Side-chain replacements in a minibinder against a Uma2 family endonuclease

The target is a Uma2 family endonuclease from Streptomycetaceae.

Target sequence: MSVAYQDHSGVWTIEDVLALDDDGKHRFELWGDALVMSPSAGFKHQRASRRLANLLEAAADAFGAPVEVMEAVNVVLPSGLLVPDIAVVDASAAATDPVTCDGEAVWFVVEVVSPSPAGRRIDRKVKPIMYADGAIPAYWRLELEPVPSLVVAEFEDGRYTERVVAEPGRTTLIDKPFPVRVDPAELVRPRL

Starting minibinder: MKEYDLEELKKYMSEKDAKKFIDIADALDELEKEGKIKITSPAIIILRPGGELEDILYDVEILD

A model of the two together, with the target as the first chain:
């Protein structure tokens, strides 16, 4: 494999960022023309993300939704390149084994919120603006602290409006774009 | 040493900026060892076109 980097003096392109993905140590995103390098998530974050992805896939299969549930894929948006924890994408877009997904093929994305001021600001304020620029139909965020909760927001008039908040300790039905029954407590519970 | 290595960082930014970032991380680590702060998140690194270091996002708790 040839060295992917030389003196980089120009604008970060999607091709440049995809070459960086071979590093395996950071998540790389483009926010406008800025390269953002994020560290790997901790176990609680990864456990919650994996369990939610499994639950979404099972719900999509049971309903017959023509989607694939993808984890950590590159989503191309007018405002850059984002890597959501989960992207639920049109199955036809996934069938050709692409390395990126156009935002137009995405049914919704999920971000698992890192429970820190920066993580909360990014996932509550910054990321929704960028996903809305791509008109992605829904934006879900899974809060981990102080207790787990899942917030479901739908794209409306250029921004996301929160429609459902799933609280821990009981099962909540989220009926769009397909029925999903979730208790956020089950997403974060360690096996011990 | 923390999770940052000069040769790894130089893949994304100039050597000067990589050293500057490591100096900041080391200073924060020293303050934490002295009990003056608690580092509560790893860094998010933001680079301008051309690899110029624009910002570093850390979360810390000040202890007294």
């Amino acid at each position: 494999m040839s060295v992917a980097y030389q003196d980089h003096s120009g604008v970060w392109t999607i091709e440049d960022v995809l070459a960086l993905d071979d590093d395996g140590k950071h998540r790389f995103e483009l926010w406008g023309d800025a390269l953002v390098m994020s560290p790997s998530a901790g176990f609680k974050h990864q456990r919650a993300s994996r369990r939610l992805a499994n639950l979404l896939e099972a719900a999509a299969d049971a309903f017959g939704a023509p989607v694939e549930v993808m984890e950590a894929v590159n989503v191309v948006l007018p405002s850059g390149l984002l890597v959501p924890d989960i992207a639920v994408v049109d199955a036809s877009a996934a069938a050709t084994d692409p390395v990126t997904c156009d935002g137009e093929a995405v049914w919704f994305v999920v971000e698992v919120v890192s429970p820190s001021p920066a993580g909360r600001r990014i996932d509550r304020k910054v990321k929704p603006i960028m996903y809305a620029d791509g008109a992605i139909p829904a934006y879900w965020r899974l809060e981990l602290e102080p207790v787990p909760s899942l917030v479901v927001a739908e794209f409306e008039d250029g921004r996301y409006t929160e429609r459902v908040v799933a609280e821990p300790g009981r099962t909540t039905l989220i009926d769009k774009p397909f029925p999903v029954r979730v208790d956020p407590a089950e997403l974060v519970r360690p096996r011990l | 040493m923390k999770e940052y290595d000069l040769e790894e960082l130089k893949k994304y930014m100039s050597e000067k900026d990589a050293k500057k970032f490591i100096d900041i991380a080391d200073a924060l680590d020293e303050l934490e060892k002295e009990g003056k702060i608690k580092i509560t998140s790893p860094a998010i690194i933001i680079l301008r076109p051309g690899g110029e270091l624009e910002d570093i996002l850390y979360d810390v708790e000040i202890l007294d």

All structures and effects on binding described here are computed, not measured.

1. The first candidate carries the binder replacements R48P and P49G, and is predicted to bind less strongly than the starting sequence. Neither binder is placed on the target with confidence, so no contact explains the difference between the two versions of this loop. The starting sequence remains the working design, against which the next candidate is compared.

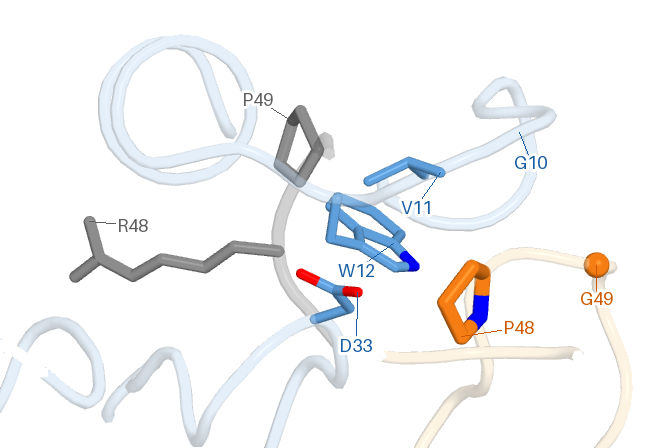
R48P and P49G near target G10, V11, W12 and D33, with the old binder laid onto the new pose, old side chains in gray, new ones in orange and target residues in blue. Dashes in these pictures mark polar contacts in a single prediction; the discussion ignores those that don't recur across predictions.

2. All told, the A43P variant is predicted to bind the target more strongly. The binder now takes up a defined position, with loop residue P43 just grazing target M37 and P39. So little contact suggests an indirect benefit, perhaps in shaping the loop that leads into the binder's second strand. A43P enters the working design.

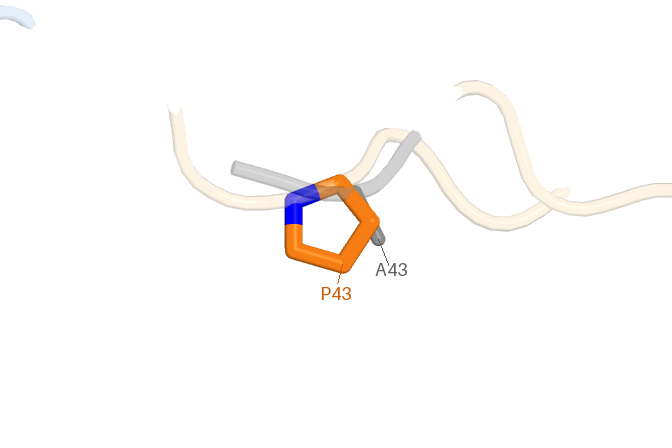
A43P, with no target residue close enough to be drawn.

3. The combination of Y12H, L47Y and D59T is predicted to be highly unfavorable for binding. In the working design, binder Y12, in the first helix, rests against target L20, F28 and M37. Binder L47 packs and pairs backbones with target L35, while binder D59 hydrogen-bonds to target S116 and the backbone of A118. The candidate alters all three sites and has no reliable placement, so the loss cannot be assigned to one. It is discarded.

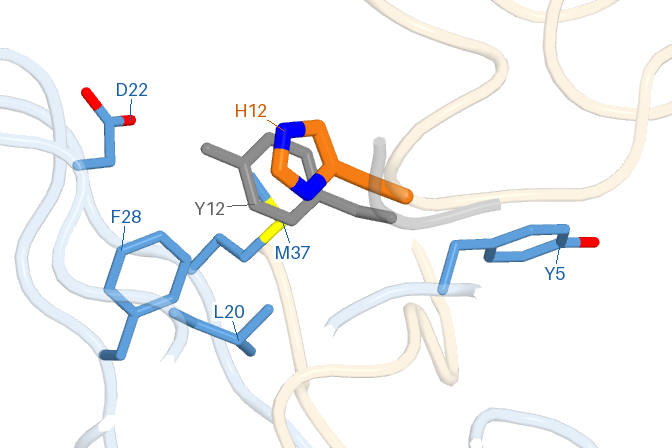
Y12H, with the variant laid onto the earlier design's pose, near target Y5, L20, D22, F28 and M37.

4. With the working design as the baseline, K11G, A27K and I44R together sharply lower predicted affinity. Binder K11 only brushes target Y5, A27 makes no consistent contact, and I44 lies loosely along target V36 to P39 and I122. The candidate's position is uncertain. Glycine may weaken the first helix, or arginine may suit the largely nonpolar surroundings of position 44 poorly, but these effects are not separated. None is kept.

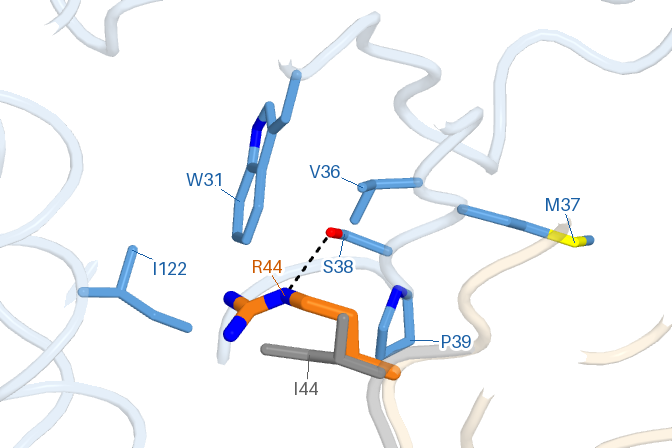
I44R among target W31, V36, M37, S38, P39 and I122.

5. In the presence of I44Y, predicted binding appears essentially unaffected. The larger ring turns the light contacts of this strand position into packing against target S38, P39, A118 and I122, and binder I45 gains packing on target M37. The site evidently has room for an aromatic group, although filling it brings no clear benefit. The working design retains I44.

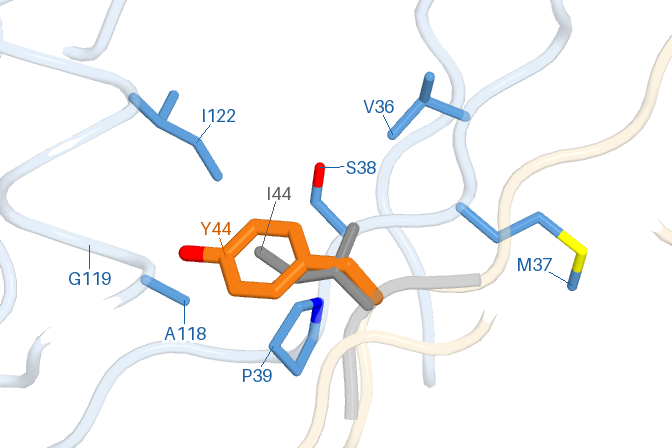
I44Y beside target V36 to P39, A118, G119 and I122.

6. With K11R and P43R introduced, computed affinity falls. Both original residues touch the target only lightly, and the candidate cannot be placed with confidence. Because K11R preserves charge, the long, charged side chain replacing P43 is the more plausible cause, though this is not isolated. Both replacements are dropped.

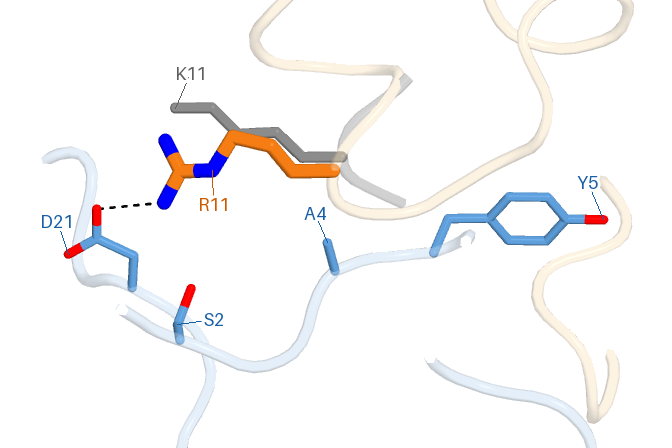
K11R near target S2, A4, Y5 and D21.

7. The G51W variant is predicted to bind less strongly. Binder G51 sits in the loop after the second strand, at the edge of target Y5 and W12, and with tryptophan there the binding position becomes uncertain. The loop may need glycine's backbone freedom, or may lack space for a bulky ring. G51 stays.

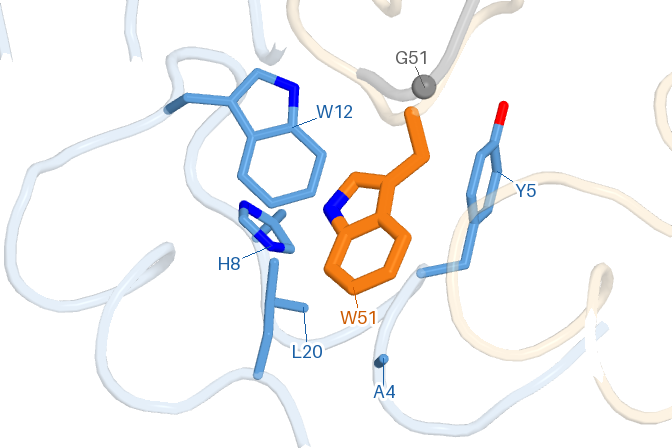
G51W near target A4, Y5, H8, W12 and L20.

8. All told, the K11E variant is expected to bind the target no differently. A faint contact with target Y5 becomes a hydrogen bond between backbones. Binder S14 also gains packing on that tyrosine, while binder Y12 loses its packing on target L20. These shifts may offset one another, and the charge at position 11 seems to matter little. The working design is unchanged.

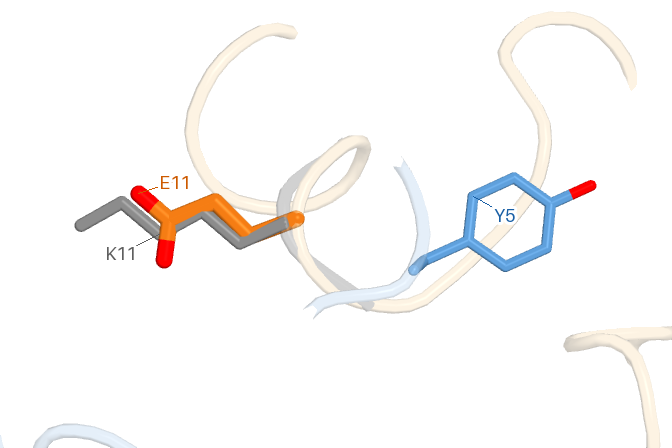
K11E beside target Y5.

9. The pair M13I and P49G is predicted to be very unfavorable for binding. Binder M13 only skims target Y5, whereas binder P49 packs against target G10 and D33. The candidate has no dependable placement. Glycine removes both the ring and its restraint on the loop, a plausible cost, but M13I may also contribute. Neither is carried forward.

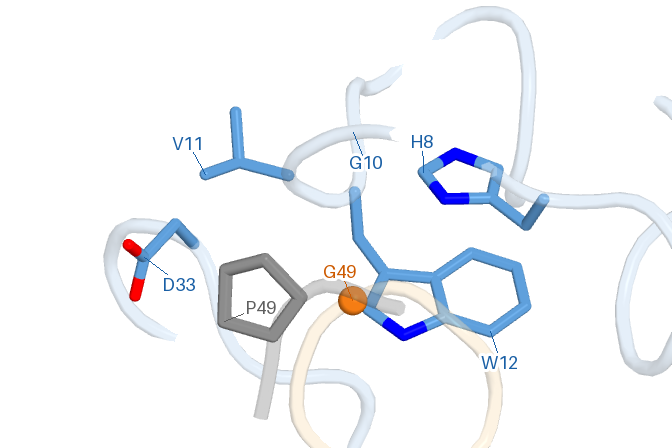
P49G near target H8, G10, V11, W12 and D33.

10. Relative to the working design, P43V keeps predicted affinity near baseline. Valine grazes target M37 and P39 as proline does, and binder E3 and Y4 pick up contacts with target H26, with E3 also reaching P39. Proline's ring is therefore not essential, and a compact nonpolar side chain somewhat larger than alanine may be enough. P43 is retained.

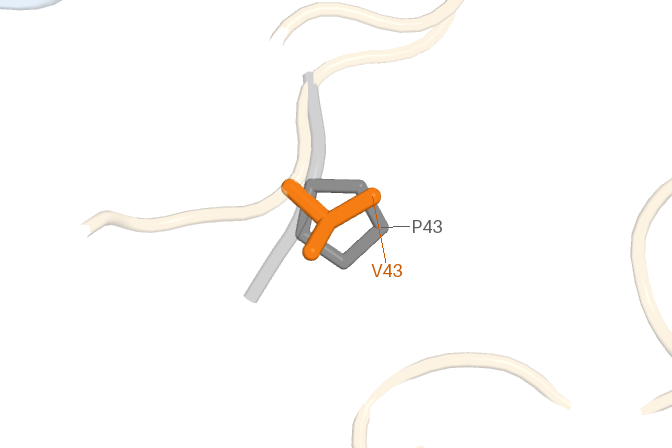
P43V, with no target residue close enough to be drawn.

11. In the presence of K10L, S14T and P42D, predicted binding appears enhanced. Binder L10, in the first helix, makes light contact with target V3 and Q6, where lysine made no steady contact. T14 gives up serine's slight contact with target Y5, and D42 packs on target P39 as proline did. These small differences do not clearly explain the gain. All three join the working design.

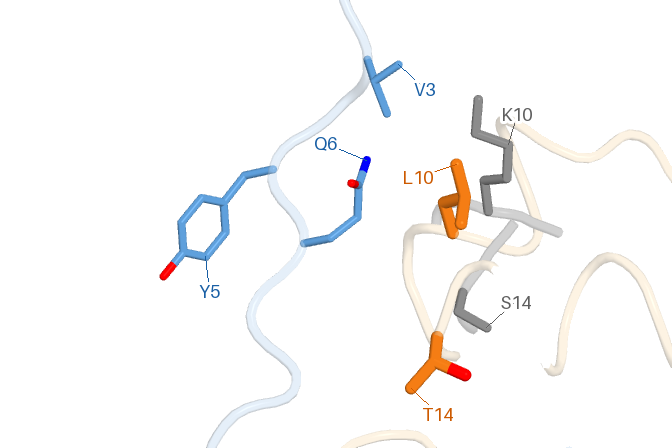
K10L and S14T near target V3, Y5 and Q6.

12. With T40I and E54K introduced, computed affinity rises. Loop position 40 has no consistent target contact before or after, and position 54, in the third strand, loses a marginal one with target A34. The gain may come from the binder's own fold or overall charge, since no new contact accounts for it. Both are adopted.

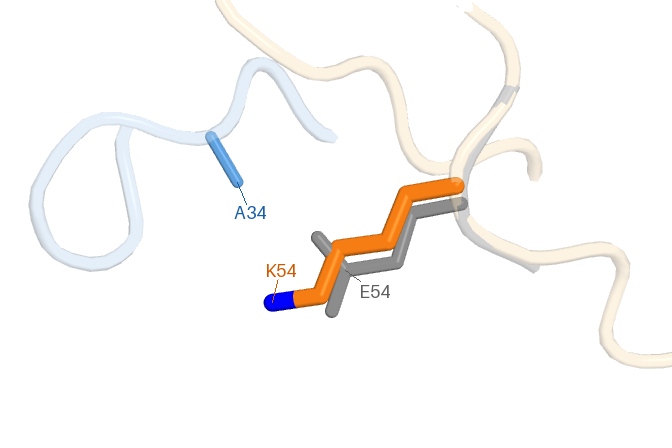
E54K near target A34.

13. The variant with K11G and L47R is expected to bind far less strongly. In the working design, binder K11 forms a backbone hydrogen bond to target H8, and binder L47 both pairs with and packs against target L35. The candidate loses its defined placement. Arginine is a poor chemical match for a leucine partner, although glycine in the helix could also be responsible. The pair is rejected.

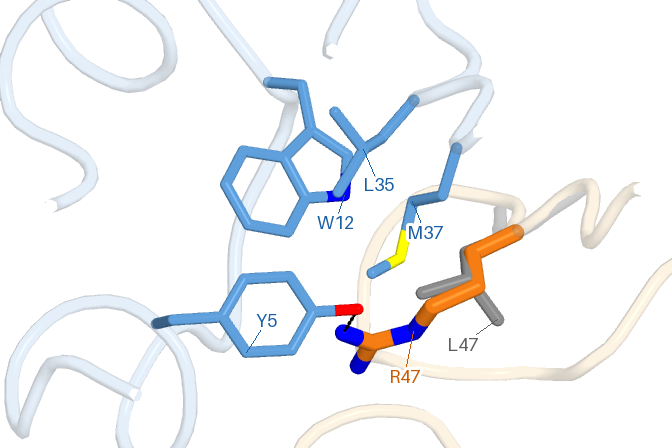
L47R near target Y5, W12, L35 and M37.

14. All told, the variant with T14S and I44R is predicted to bind the target much more weakly. Position 14 makes no steady contact with either side chain. Binder I44 packs on target S38, whereas R44 also reaches V36 and I122 and hydrogen-bonds to S38. Placing a charge against those nonpolar residues may cost more than the added contacts return, which would fit the tolerance of uncharged tyrosine here. T14S also reverses an adopted replacement, so the cause remains uncertain. Neither is kept.

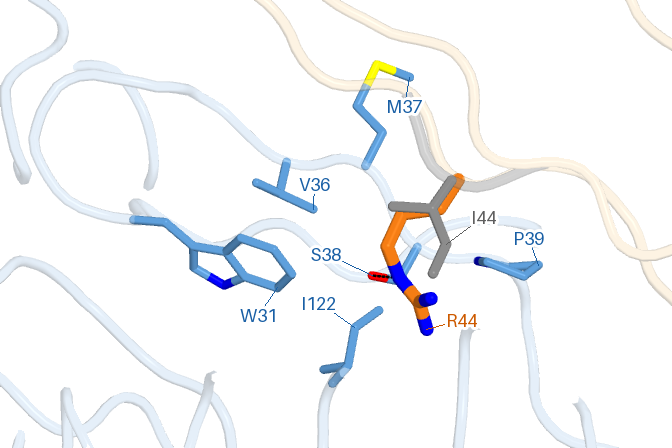
I44R beside target W31, V36, M37, S38, P39 and I122.

15. The set Y12H, I46T and R48I is predicted to be strongly unfavorable for binding. Binder H12 still packs on target L20, F28 and M37, but loses tyrosine's contact with D22 and the backbone hydrogen bond to H8. T46 still meets target V36, with a more polar side chain. At position 48, a backbone hydrogen bond to target W12 gives way to a light touch. Any of these changes could contribute, and the working design stands.

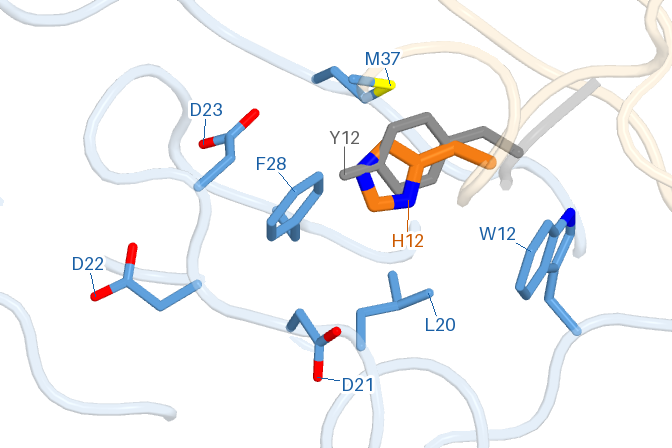
Y12H among target W12, L20, D21, D22, D23, F28 and M37.

16. Against the working design, D17A and Y58F together raise predicted affinity. Neither position has a consistent target contact before or after, so the benefit is presumably indirect. Alanine may stabilize the second helix, and F58 may help position the neighboring binder D59. Both enter the working design.

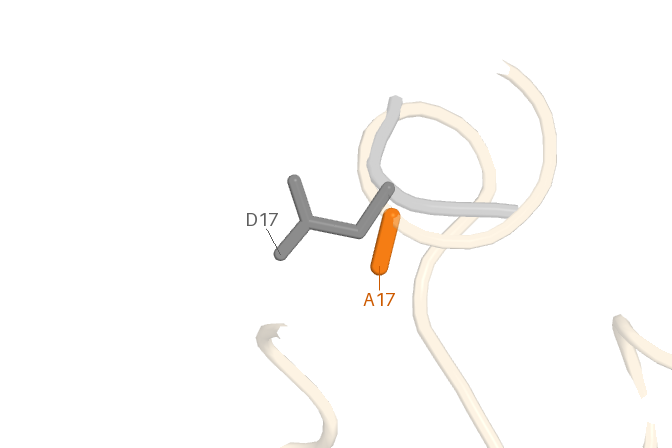
D17A, with no target residue close enough to be drawn.

17. In the presence of P43W, G50S and D59T, predicted binding appears greatly diminished. Binder W43 makes only glancing contacts despite its size. S50 loses glycine's backbone pairing with target G10. T59 still packs on target P117 but lacks aspartate's hydrogen bonds to S116 and the A118 backbone. Binder I44 also loses its packing on target S38. The lost hydrogen bonds plausibly outweigh new contacts from binder Y4 to target H26 and binder P49 to target G10. The candidate is discarded.

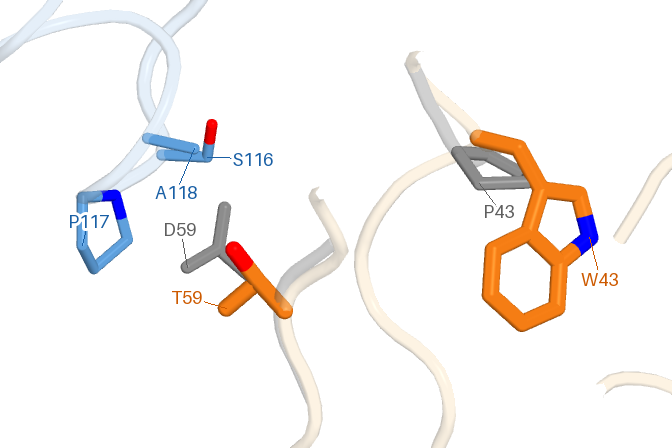
D59T and P43W, with target S116, P117 and A118.

18. With P43Q and I45W introduced, computed affinity falls steeply. Binder Q43 grazes target M37 and P39 as before, and W45 keeps the backbone pairing with M37, but binder K2 loses its hydrogen bond to target H26. The contacts explain little of so large a drop. Tryptophan may crowd the strand, or glutamine may change the preceding loop. Neither is adopted.

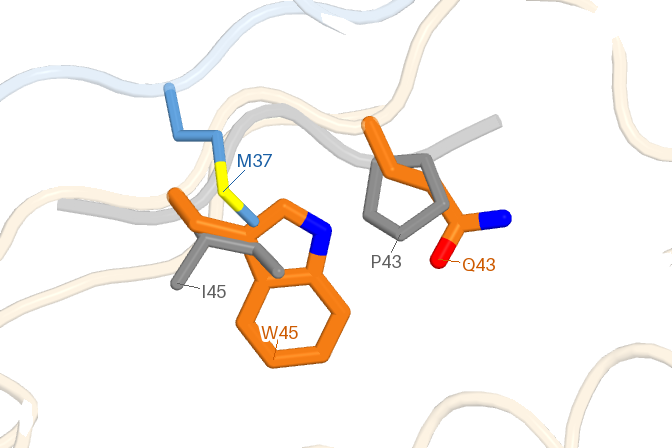
I45W and P43Q, with target M37.

The best design overall is candidate 16, which carries K10L, S14T, D17A, T40I, P42D, A43P, E54K and Y58F. Its interface is modelled with confidence, and it is predicted to bind far better than the starting sequence.

Final minibinder: MKEYDLEELLKYMTEKAAKKFIDIADALDELEKEGKIKIISDPIIILRPGGELKDILFDVEILD

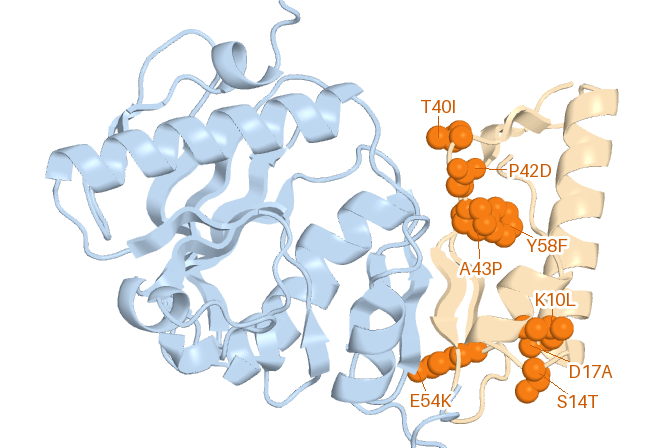
The final complex, with the target in pale blue, the binder in pale orange and side chains that differ from the start as orange spheres.

The predictions favor a binder strand that runs along target L35 to S38. Binder I45 and L47 pair backbones with target M37 and L35, while I44, I46 and L47 supply nonpolar packing on S38, V36 and L35. In the following loop, binder R48 makes a backbone hydrogen bond to target W12, P49 packs on D33, and G50 pairs with G10. Around this core, the favored design sets tyrosine 12 against target L20, F28 and M37, with a hydrogen bond to target D23. It also uses aspartate 59 to accept hydrogen bonds from target S116 and the A118 backbone, aspartate 42 to pack on target P39, and lysine 2 to bond to target H26.

Position 43 does best with a compact nonpolar residue, proline or valine, and position 44 accepts isoleucine or tyrosine. Tryptophan at 51 is disfavored on its own. Arginine at 44 or 47, long side chains at 43, glycine at 11 or 49, histidine at 12 and threonine at 59 also look best avoided, although each appears only alongside other replacements. Added contacts alone do not ensure better predicted binding, and the gains come from positions that touch the target little or leave the main contacts intact.